# Fitting a nanobody to the loops of a bacterial thioredoxin family protein

The site on this bacterial thioredoxin family protein posed a problem of mixed chemistry. Built mostly from loops, it set aspartates and exposed backbone close to leucine, phenylalanine and proline side chains, so a binder had to cover nonpolar surface without leaving polar groups stranded.

Target sequence: MPTPRIELLWWPGCPSHPRAKTMLAEALREHGLDPERIEARQVLTLEEARAEAFVGSPTIRISGVDIAPPDDPTPALTCRLYFDRDGRPGPLPDPRDLRDALDRAISTA

Starting nanobody sequence: EVQLVESGGGLVQPGGSLTLSCAASGFSSDFYWDAWYRQAPGKKRELVAAIALNGTTTYMDSVKGRFTISRDNAKNSVYLQMNSLRAEDTAVYYCARIDFGPEFTVSWGQGTLVTVSS

Predicted starting complex, target first:
């Protein structure tokens, strides 16, 4: 059974990435997936951000799809602003959006 | 701590325009977004637009194409240009600074009332 591709892109100037990795690992375990399969990649330059279509830290992609697609796709080295399901601003995506993205990826043949 | 002071609210006819301004002073980390929120009577406060230091923006769907957020870094100020105003845009508008520093924090201004008369 193919495992969905799990990507965590991060920029070291933003402090959010360790908590993002913890949240992602927890969601993977809940879905029976091995957290060691997380492809963590550091983005250090604007050239790298352009090549990755990286809009800010952290970025989580499941099967190549951003779990919270950005309105403005302009590449940037910055902290990424997320909103929970109540519309509150935060440094991380809503964990339920991550779990829904994993559910979709697993259910897709 | 950052202090935020809004100005530019007022009474305007439908189809009209206003520019809101927000002047920031005090301490912020190296990583923050500035935002405009609004709150209409009986509703929760909602994001209208936000802008990062590098110019990246986001807008709520209902204001896309009508509102523009911008920043003047030299003046440490953020603006909201509101065009084609509608009755449903009536609200108290709040400037906010969303700071990613050691702790994630949101600082608010006092609010400025925008009334779109019918």
């Amino acid at each position: 059974m193919p495992t969905p591709r799990i990507e965590l892109l991060w920029w070291p100037g933003c402090p959010s990435h360790p908590r993002a990795k913890t949240m992602l690992a927890e969601a993977l375990r809940e879905h029976g997936l091995d957290p060691e399969r997380i492809e963590a990649r550091q983005v250090l330059t604007l050239e790298e951000a352009r090549a990755e279509a990286f809009v800010g830290s952290p970025t989580i992609r499941i099967s190549g799809v951003d779990i919270a697609p950005p309105d403005d796709p302009t590449p940037a080295l910055t902290c990424r602003l997320y909103f929970d399901r109540d519309g509150r601003p935060g440094p991380l995506p809503d964990p339920r959006d991550l779990r829904d993205a994993l559910d979709r990826a697993i259910s897709t043949a | 701590e950052v202090q935020l002071v809004e100005s530019g609210g007022g009474l305007v006819q439908p189809g009209g325009s206003l520019t809101l301004s927000c002047a920031a002073s005090g301490f912020s980390s190296d990583f923050y977004w500035d935002a405009w929120y609004r709150q209409a009577p009986g509703k929760k406060r909602e994001l209208v637009a936000a802008i990062a230091l590098n110019g990246t923006t986001t807008y709520m769907d209902s204001v896309k194409g009508r509102f523009t957020i911008s920043r003047d870094n030299a003046k440490n100020s953020v603006y909201l240009q509101m065009n084609s105003l509608r009755a449903e845009d009536t609200a108290v508008y709040y400037c906010a600074r969303i700071d990613f520093g050691p702790e994630f924090t949101v600082s608010w201004g006092q609010g400025t009332l925008v009334t779109v008369s019918s």

Every structure and binding outcome here was computed, with nothing measured experimentally. Residues are numbered sequentially along each chain, not by an antibody scheme. Each candidate was built on, and compared with, the best design so far, called the baseline.

## N54S/T56H

In the binder's CDR2, Asn54 grazed target Ala76, Leu77 and Thr78, while Thr56 just reached Ala76. With serine and histidine in their places, the candidate was predicted to bind more tightly and became the baseline.

Ser54 stayed peripheral, whereas His56 lay against target Asp72, Thr74 and Ala76 and hydrogen-bonded to the Thr74 backbone. Because the substitutions came together, neither could be credited alone.

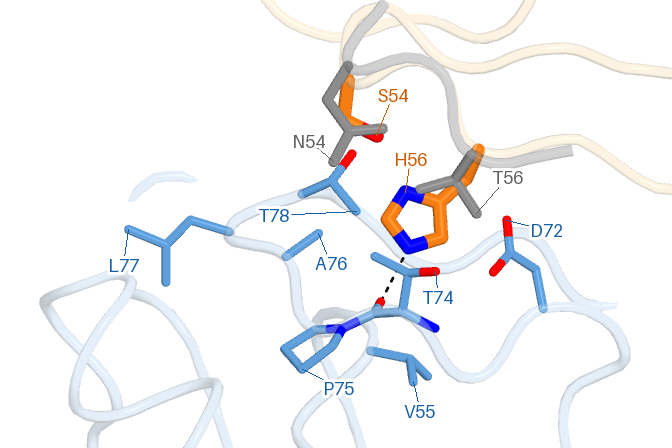
T56H and N54S near target Asp72, Thr74, Ala76 and Thr78, with old side chains gray, new ones orange and target residues blue. Dashes in these pictures mark polar contacts in a single prediction; the text goes by what most predictions agree on, which may be fewer bonds.

## F31V

Phe31 in CDR1, which rested on target Trp11 and Gly13, became valine. Predicted binding was stronger, and the substitution was kept. Val31 met target Cys79 instead, while binder Ile98 lost contact with target Pro89. The smaller side chain may have settled more easily beside the Cys79 loop.

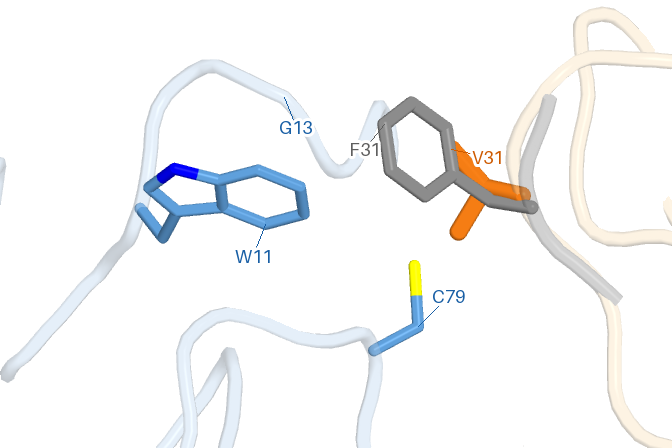
F31V with target Trp11, Gly13 and Cys79.

## F100H

Histidine replaced Phe100 in CDR3, whose ring lay across target Cys79, Arg80, Leu81 and Pro91. The candidate was predicted to bind more weakly and was set aside. His100 retained Cys79 and Pro91 and hydrogen-bonded to the Arg80 backbone, but no longer covered Leu81. The new bond probably could not repay the lost nonpolar packing.

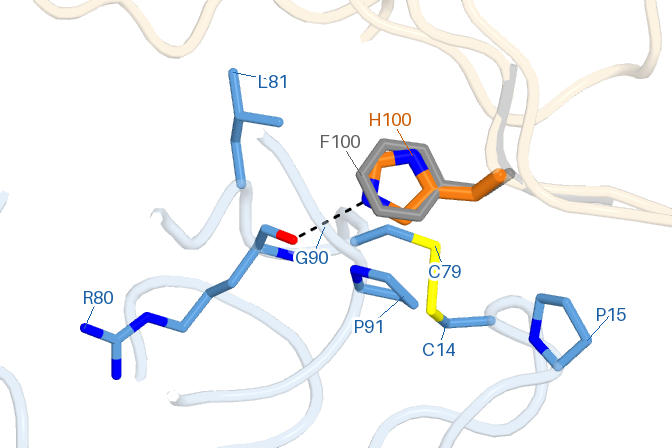
F100H with target Cys79, Arg80, Leu81 and Pro91.

## W33L/S54F

Binder Trp33 hydrogen-bonded to the backbone of target Cys79 and leaned on Leu81, while Ser54 skimmed target Ala76 and Thr78. With leucine and phenylalanine there, predicted binding was weaker, and the baseline stood.

Leu33 made only glancing contacts, and Phe54 reached target Trp11. Among other rearrangements, binder Val31 left Cys79 and His56 lost its bond to target Thr74. Losing the indole hydrogen bond was a plausible cost, though the pairing obscured it.

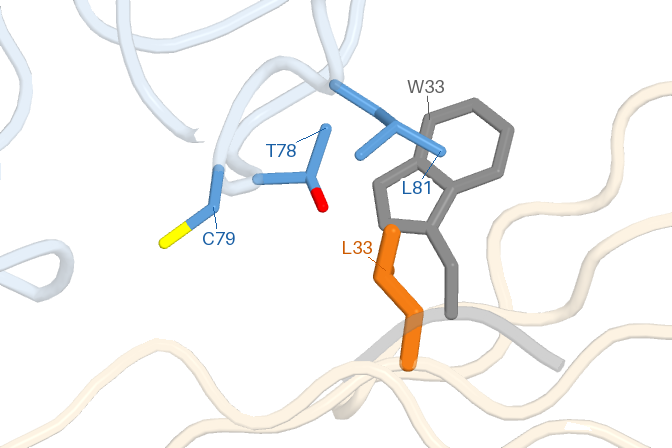
W33L with target Thr78, Cys79 and Leu81.

## T57A

Binder Thr57, whose backbone hydrogen-bonded to target Asp72, became alanine. Predicted binding was essentially unchanged, so threonine stayed. Ala57 only brushed Asp72, which suggested that neither the threonine side chain nor that bond contributed much.

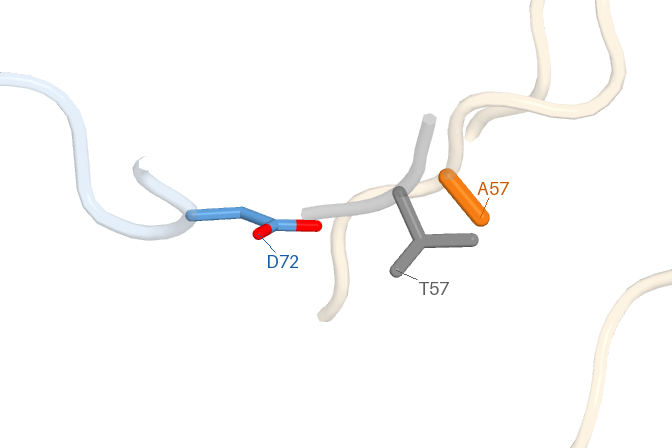
T57A beside target Asp72.

## W33Y

Tyrosine took the place of binder Trp33 against target Cys79 and Leu81. This candidate was predicted to bind worse and was dropped. Tyr33 preserved both the hydrogen bond and the packing, but binder His56 and Thr58 lost their bonds to target Thr74 and Asp71, respectively. The larger indole may have helped seat CDR2.

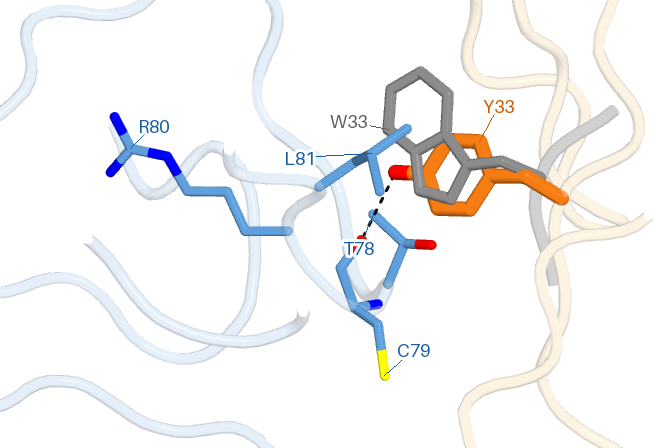
W33Y with target Thr78, Cys79, Arg80 and Leu81.

## I98F

Ile98 in CDR3, in contact with target Leu81, became phenylalanine. The candidate was predicted to bind about as well as the baseline, which was retained. Phe98 added target Pro89, and binder Phe104 gained Leu81, but the extra contact brought no evident benefit.

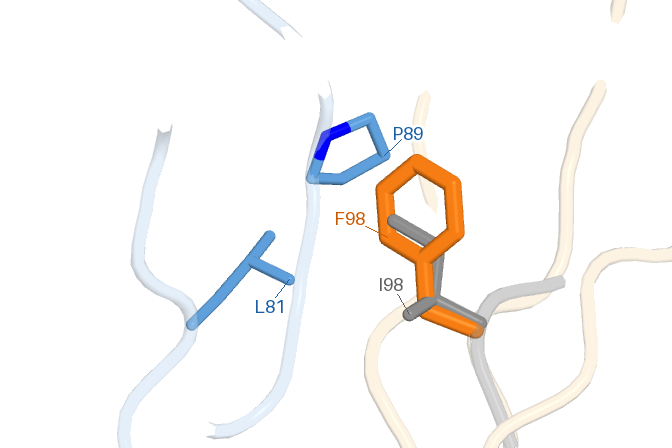
I98F with target Leu81 and Pro89.

## H56D

In the baseline, binder His56 touched target Asp72, Thr74 and Ala76, hydrogen-bonding to the backbone of the first two. With aspartate there, predicted binding was weaker, and the change was discarded. Asp56 merely grazed Ala76 and Thr78, and binder Thr58 lost its bond to target Asp71. A carboxylate was probably unwelcome so near the target's aspartates.

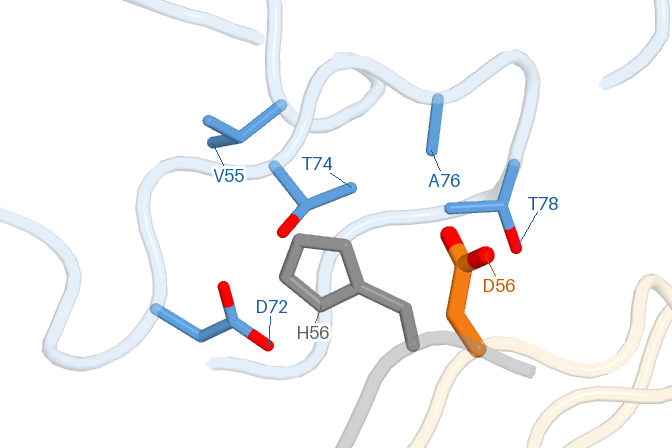
H56D with target Asp72, Thr74, Ala76 and Thr78.

## H56T

The same histidine, with its bonds to target Asp72 and Thr74, was returned to the starting threonine. The candidate was predicted to bind better and became the baseline.

Thr56 simply rested against Asp72, so the contacts did not explain the gain. The histidine's bonds were evidently dispensable. This hinted that N54S had driven the first improvement, although position 31 had changed in between.

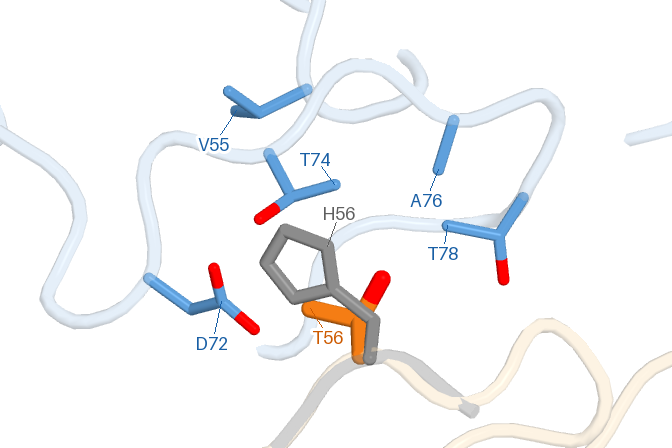
H56T with target Asp72, Thr74, Ala76 and Thr78.

## I98Y

Binder Ile98, still against target Leu81, became tyrosine. Predicted binding was far weaker, and isoleucine stayed. Tyr98 touched Leu81 and Pro89, just as phenylalanine had in the earlier baseline. That pointed to the hydroxyl, perhaps buried without a hydrogen-bonding partner.

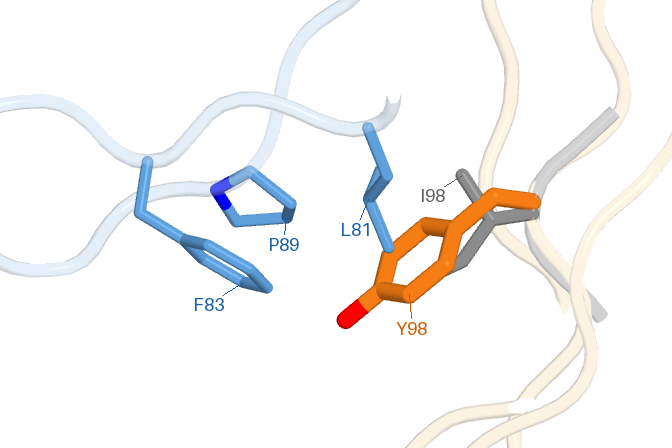
I98Y with target Leu81, Phe83 and Pro89.

## T57G

Glycine replaced binder Thr57, which held target Asp72 through its main chain. Predicted binding was about the same, and the baseline was kept. Gly57 preserved the backbone bond, and together with the alanine result this suggested that the side chain mattered little.

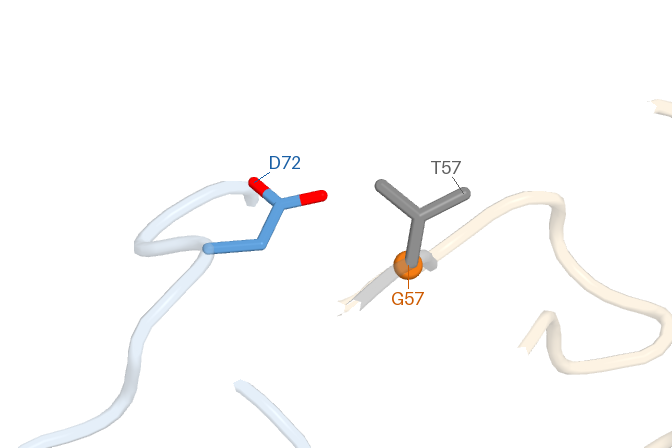
T57G beside target Asp72.

## A50M/F100I

Binder Ala50 scarcely reached target Leu81, while Phe100 spanned target Cys79 to Leu81 and Pro91. With methionine and isoleucine in these positions, the candidate was predicted to bind far more weakly and was rejected.

The nanobody shifted, putting Met50 against target Asp71 and Phe83, and Ile100 against Thr78 and Cys79, with a main-chain bond to the latter. New framework contacts appeared, including a salt bridge from Lys44 to target Asp86, but binder Val31 and Trp33 lost their hold on Cys79. Added bulk at 50, the missing ring at 100, or both could have displaced it.

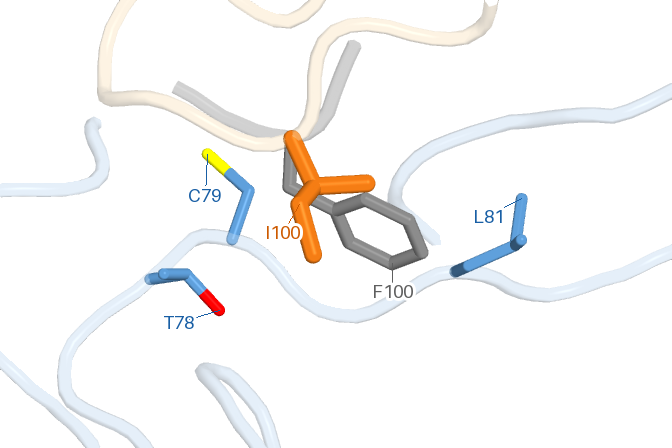
F100I with target Thr78, Cys79 and Leu81, the old binder superimposed on the new pose.

## Y59N/V106D

Binder Tyr59 made a backbone hydrogen bond to target Asp71, and Val106 lightly touched target Pro89. They became asparagine and aspartate. Predicted binding was much weaker, so neither was kept.

Neither new residue held a stable target contact, and binder residues 56 to 58 lost interactions with Asp71 and Asp72. Tyr59 may have supported that stretch, although the new charge at 106 could also have been responsible.

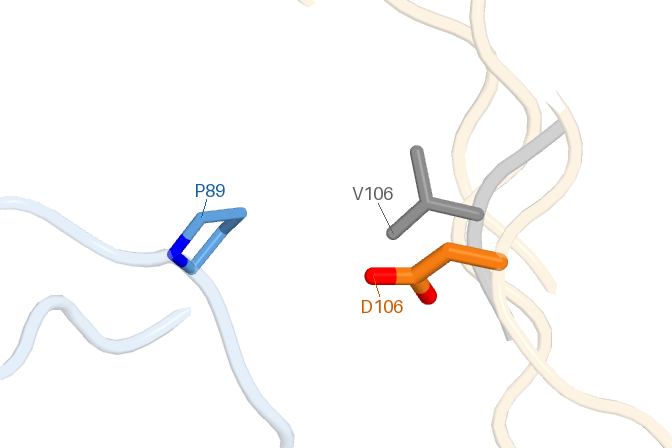
V106D beside target Pro89.

## A50D/F100M

Binder Ala50, at the edge of target Leu81, became aspartate, and Phe100, over target Cys79 to Leu81 and Pro91, became methionine. The candidate was predicted to bind far worse and went no further. It could not be placed reliably on the target, leaving no contacts to interpret. A buried charge and the lost ring were both possible causes.

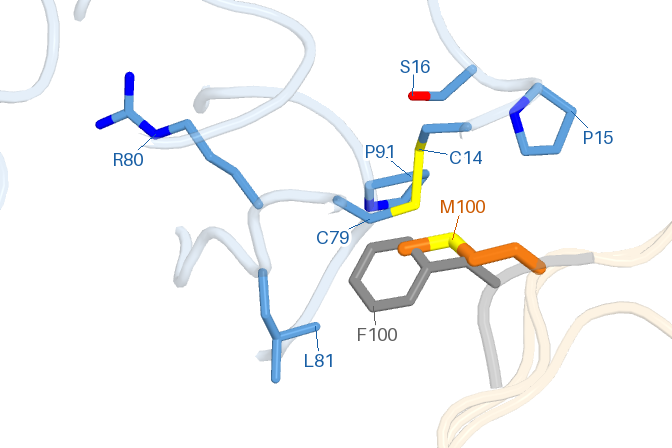
F100M with target Cys79, Arg80, Leu81 and Pro91.

## A52D

Aspartate replaced Ala52 in CDR2, which made only faint contact with target Thr78. Predicted binding was far weaker, and alanine remained. Asp52 did gain a hydrogen bond to Thr78, but stripping water from a carboxylate probably cost more than that bond returned.

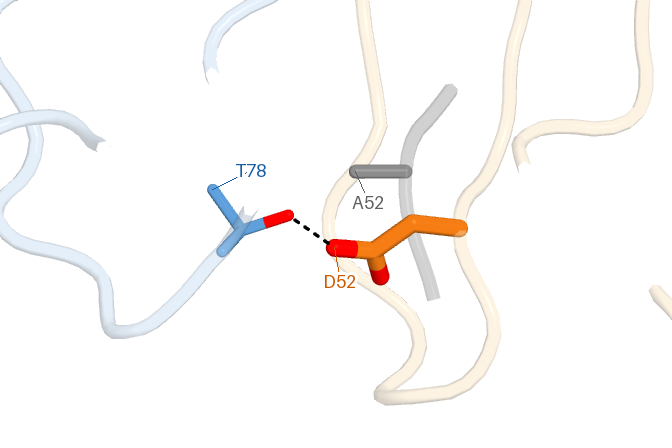
A52D beside target Thr78.

## T56H/F104H

Binder Thr56 touched target Asp72, and Phe104 lay along target Pro89, Gly90 and Pro91. With histidine at both positions, the candidate was predicted to bind much more weakly and was not adopted.

His56 met target Thr74 and Ala76, His104 kept only Pro91, and binder Lys64 lost its salt bridge to target Asp71. Histidine at 56 had already compared poorly with threonine, and reduced cover of the prolines probably added to the penalty.

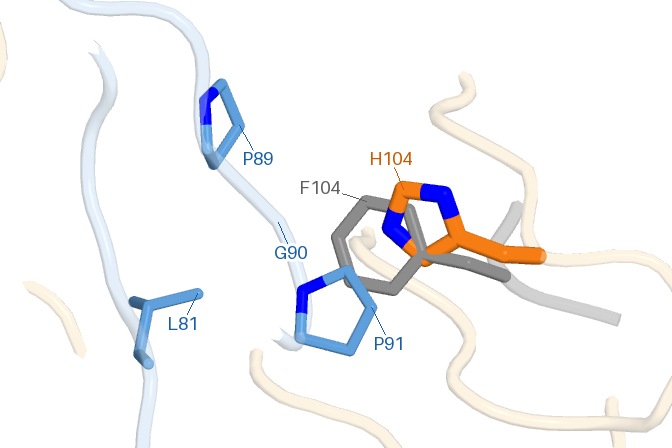
F104H with target Leu81, Pro89, Gly90 and Pro91.

## I98W

Tryptophan replaced binder Ile98 at its contact with target Leu81. Predicted binding was far weaker, leaving the baseline in place. Trp98 reached Leu81, Phe83 and Pro89, yet the salt bridge from binder Lys64 to target Asp71 disappeared. The bulky indole may have disturbed the seating of the wider interface.

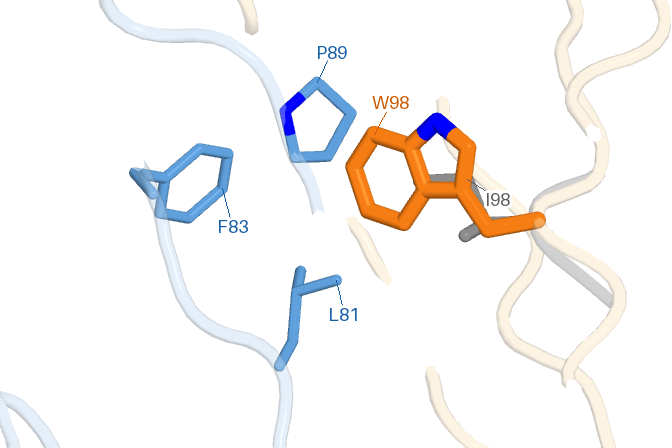
I98W with target Leu81, Phe83 and Pro89.

## The resulting design and what the target favors

The best design overall carried F31V/N54S, with position 56 back at threonine. It was predicted to bind far more tightly than the start, through a confidently modelled interface.

Final nanobody sequence: EVQLVESGGGLVQPGGSLTLSCAASGFSSDVYWDAWYRQAPGKKRELVAAIALSGTTTYMDSVKGRFTISRDNAKNSVYLQMNSLRAEDTAVYYCARIDFGPEFTVSWGQGTLVTVSS

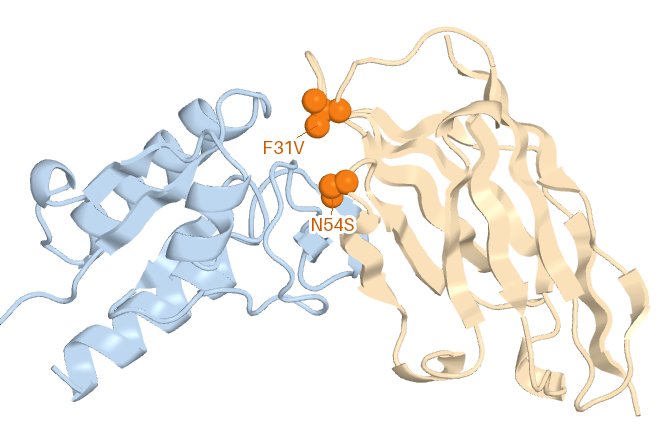
The final complex, with the target pale blue, the binder pale orange and the side chains changed by F31V/N54S as orange spheres.

The predictions favored nonpolar cover for the target's Cys79, Leu81, Phe83 and nearby prolines. On the binder, that meant phenylalanines at 100 and 104, valine at 31, and Trp33 bonding to the Cys79 backbone, with the unvaried Leu47 against Phe83. Position 98 accepted isoleucine or phenylalanine, but not tyrosine or tryptophan.

Target Asp71 and Asp72 were met by binder residues 56 to 59, partly through their backbone, and by Lys64. Threonine was preferred at 56, while 57 tolerated smaller residues. The best design also kept small side chains at 50, 52 and 54, although the evidence for 50 and 54, as for 104, came only from paired substitutions.

The predictions argued against carboxylates at binder positions 52 and 56, more polar rings on the nonpolar patch, and bulk that gains local contact while loosening the rest of the interface.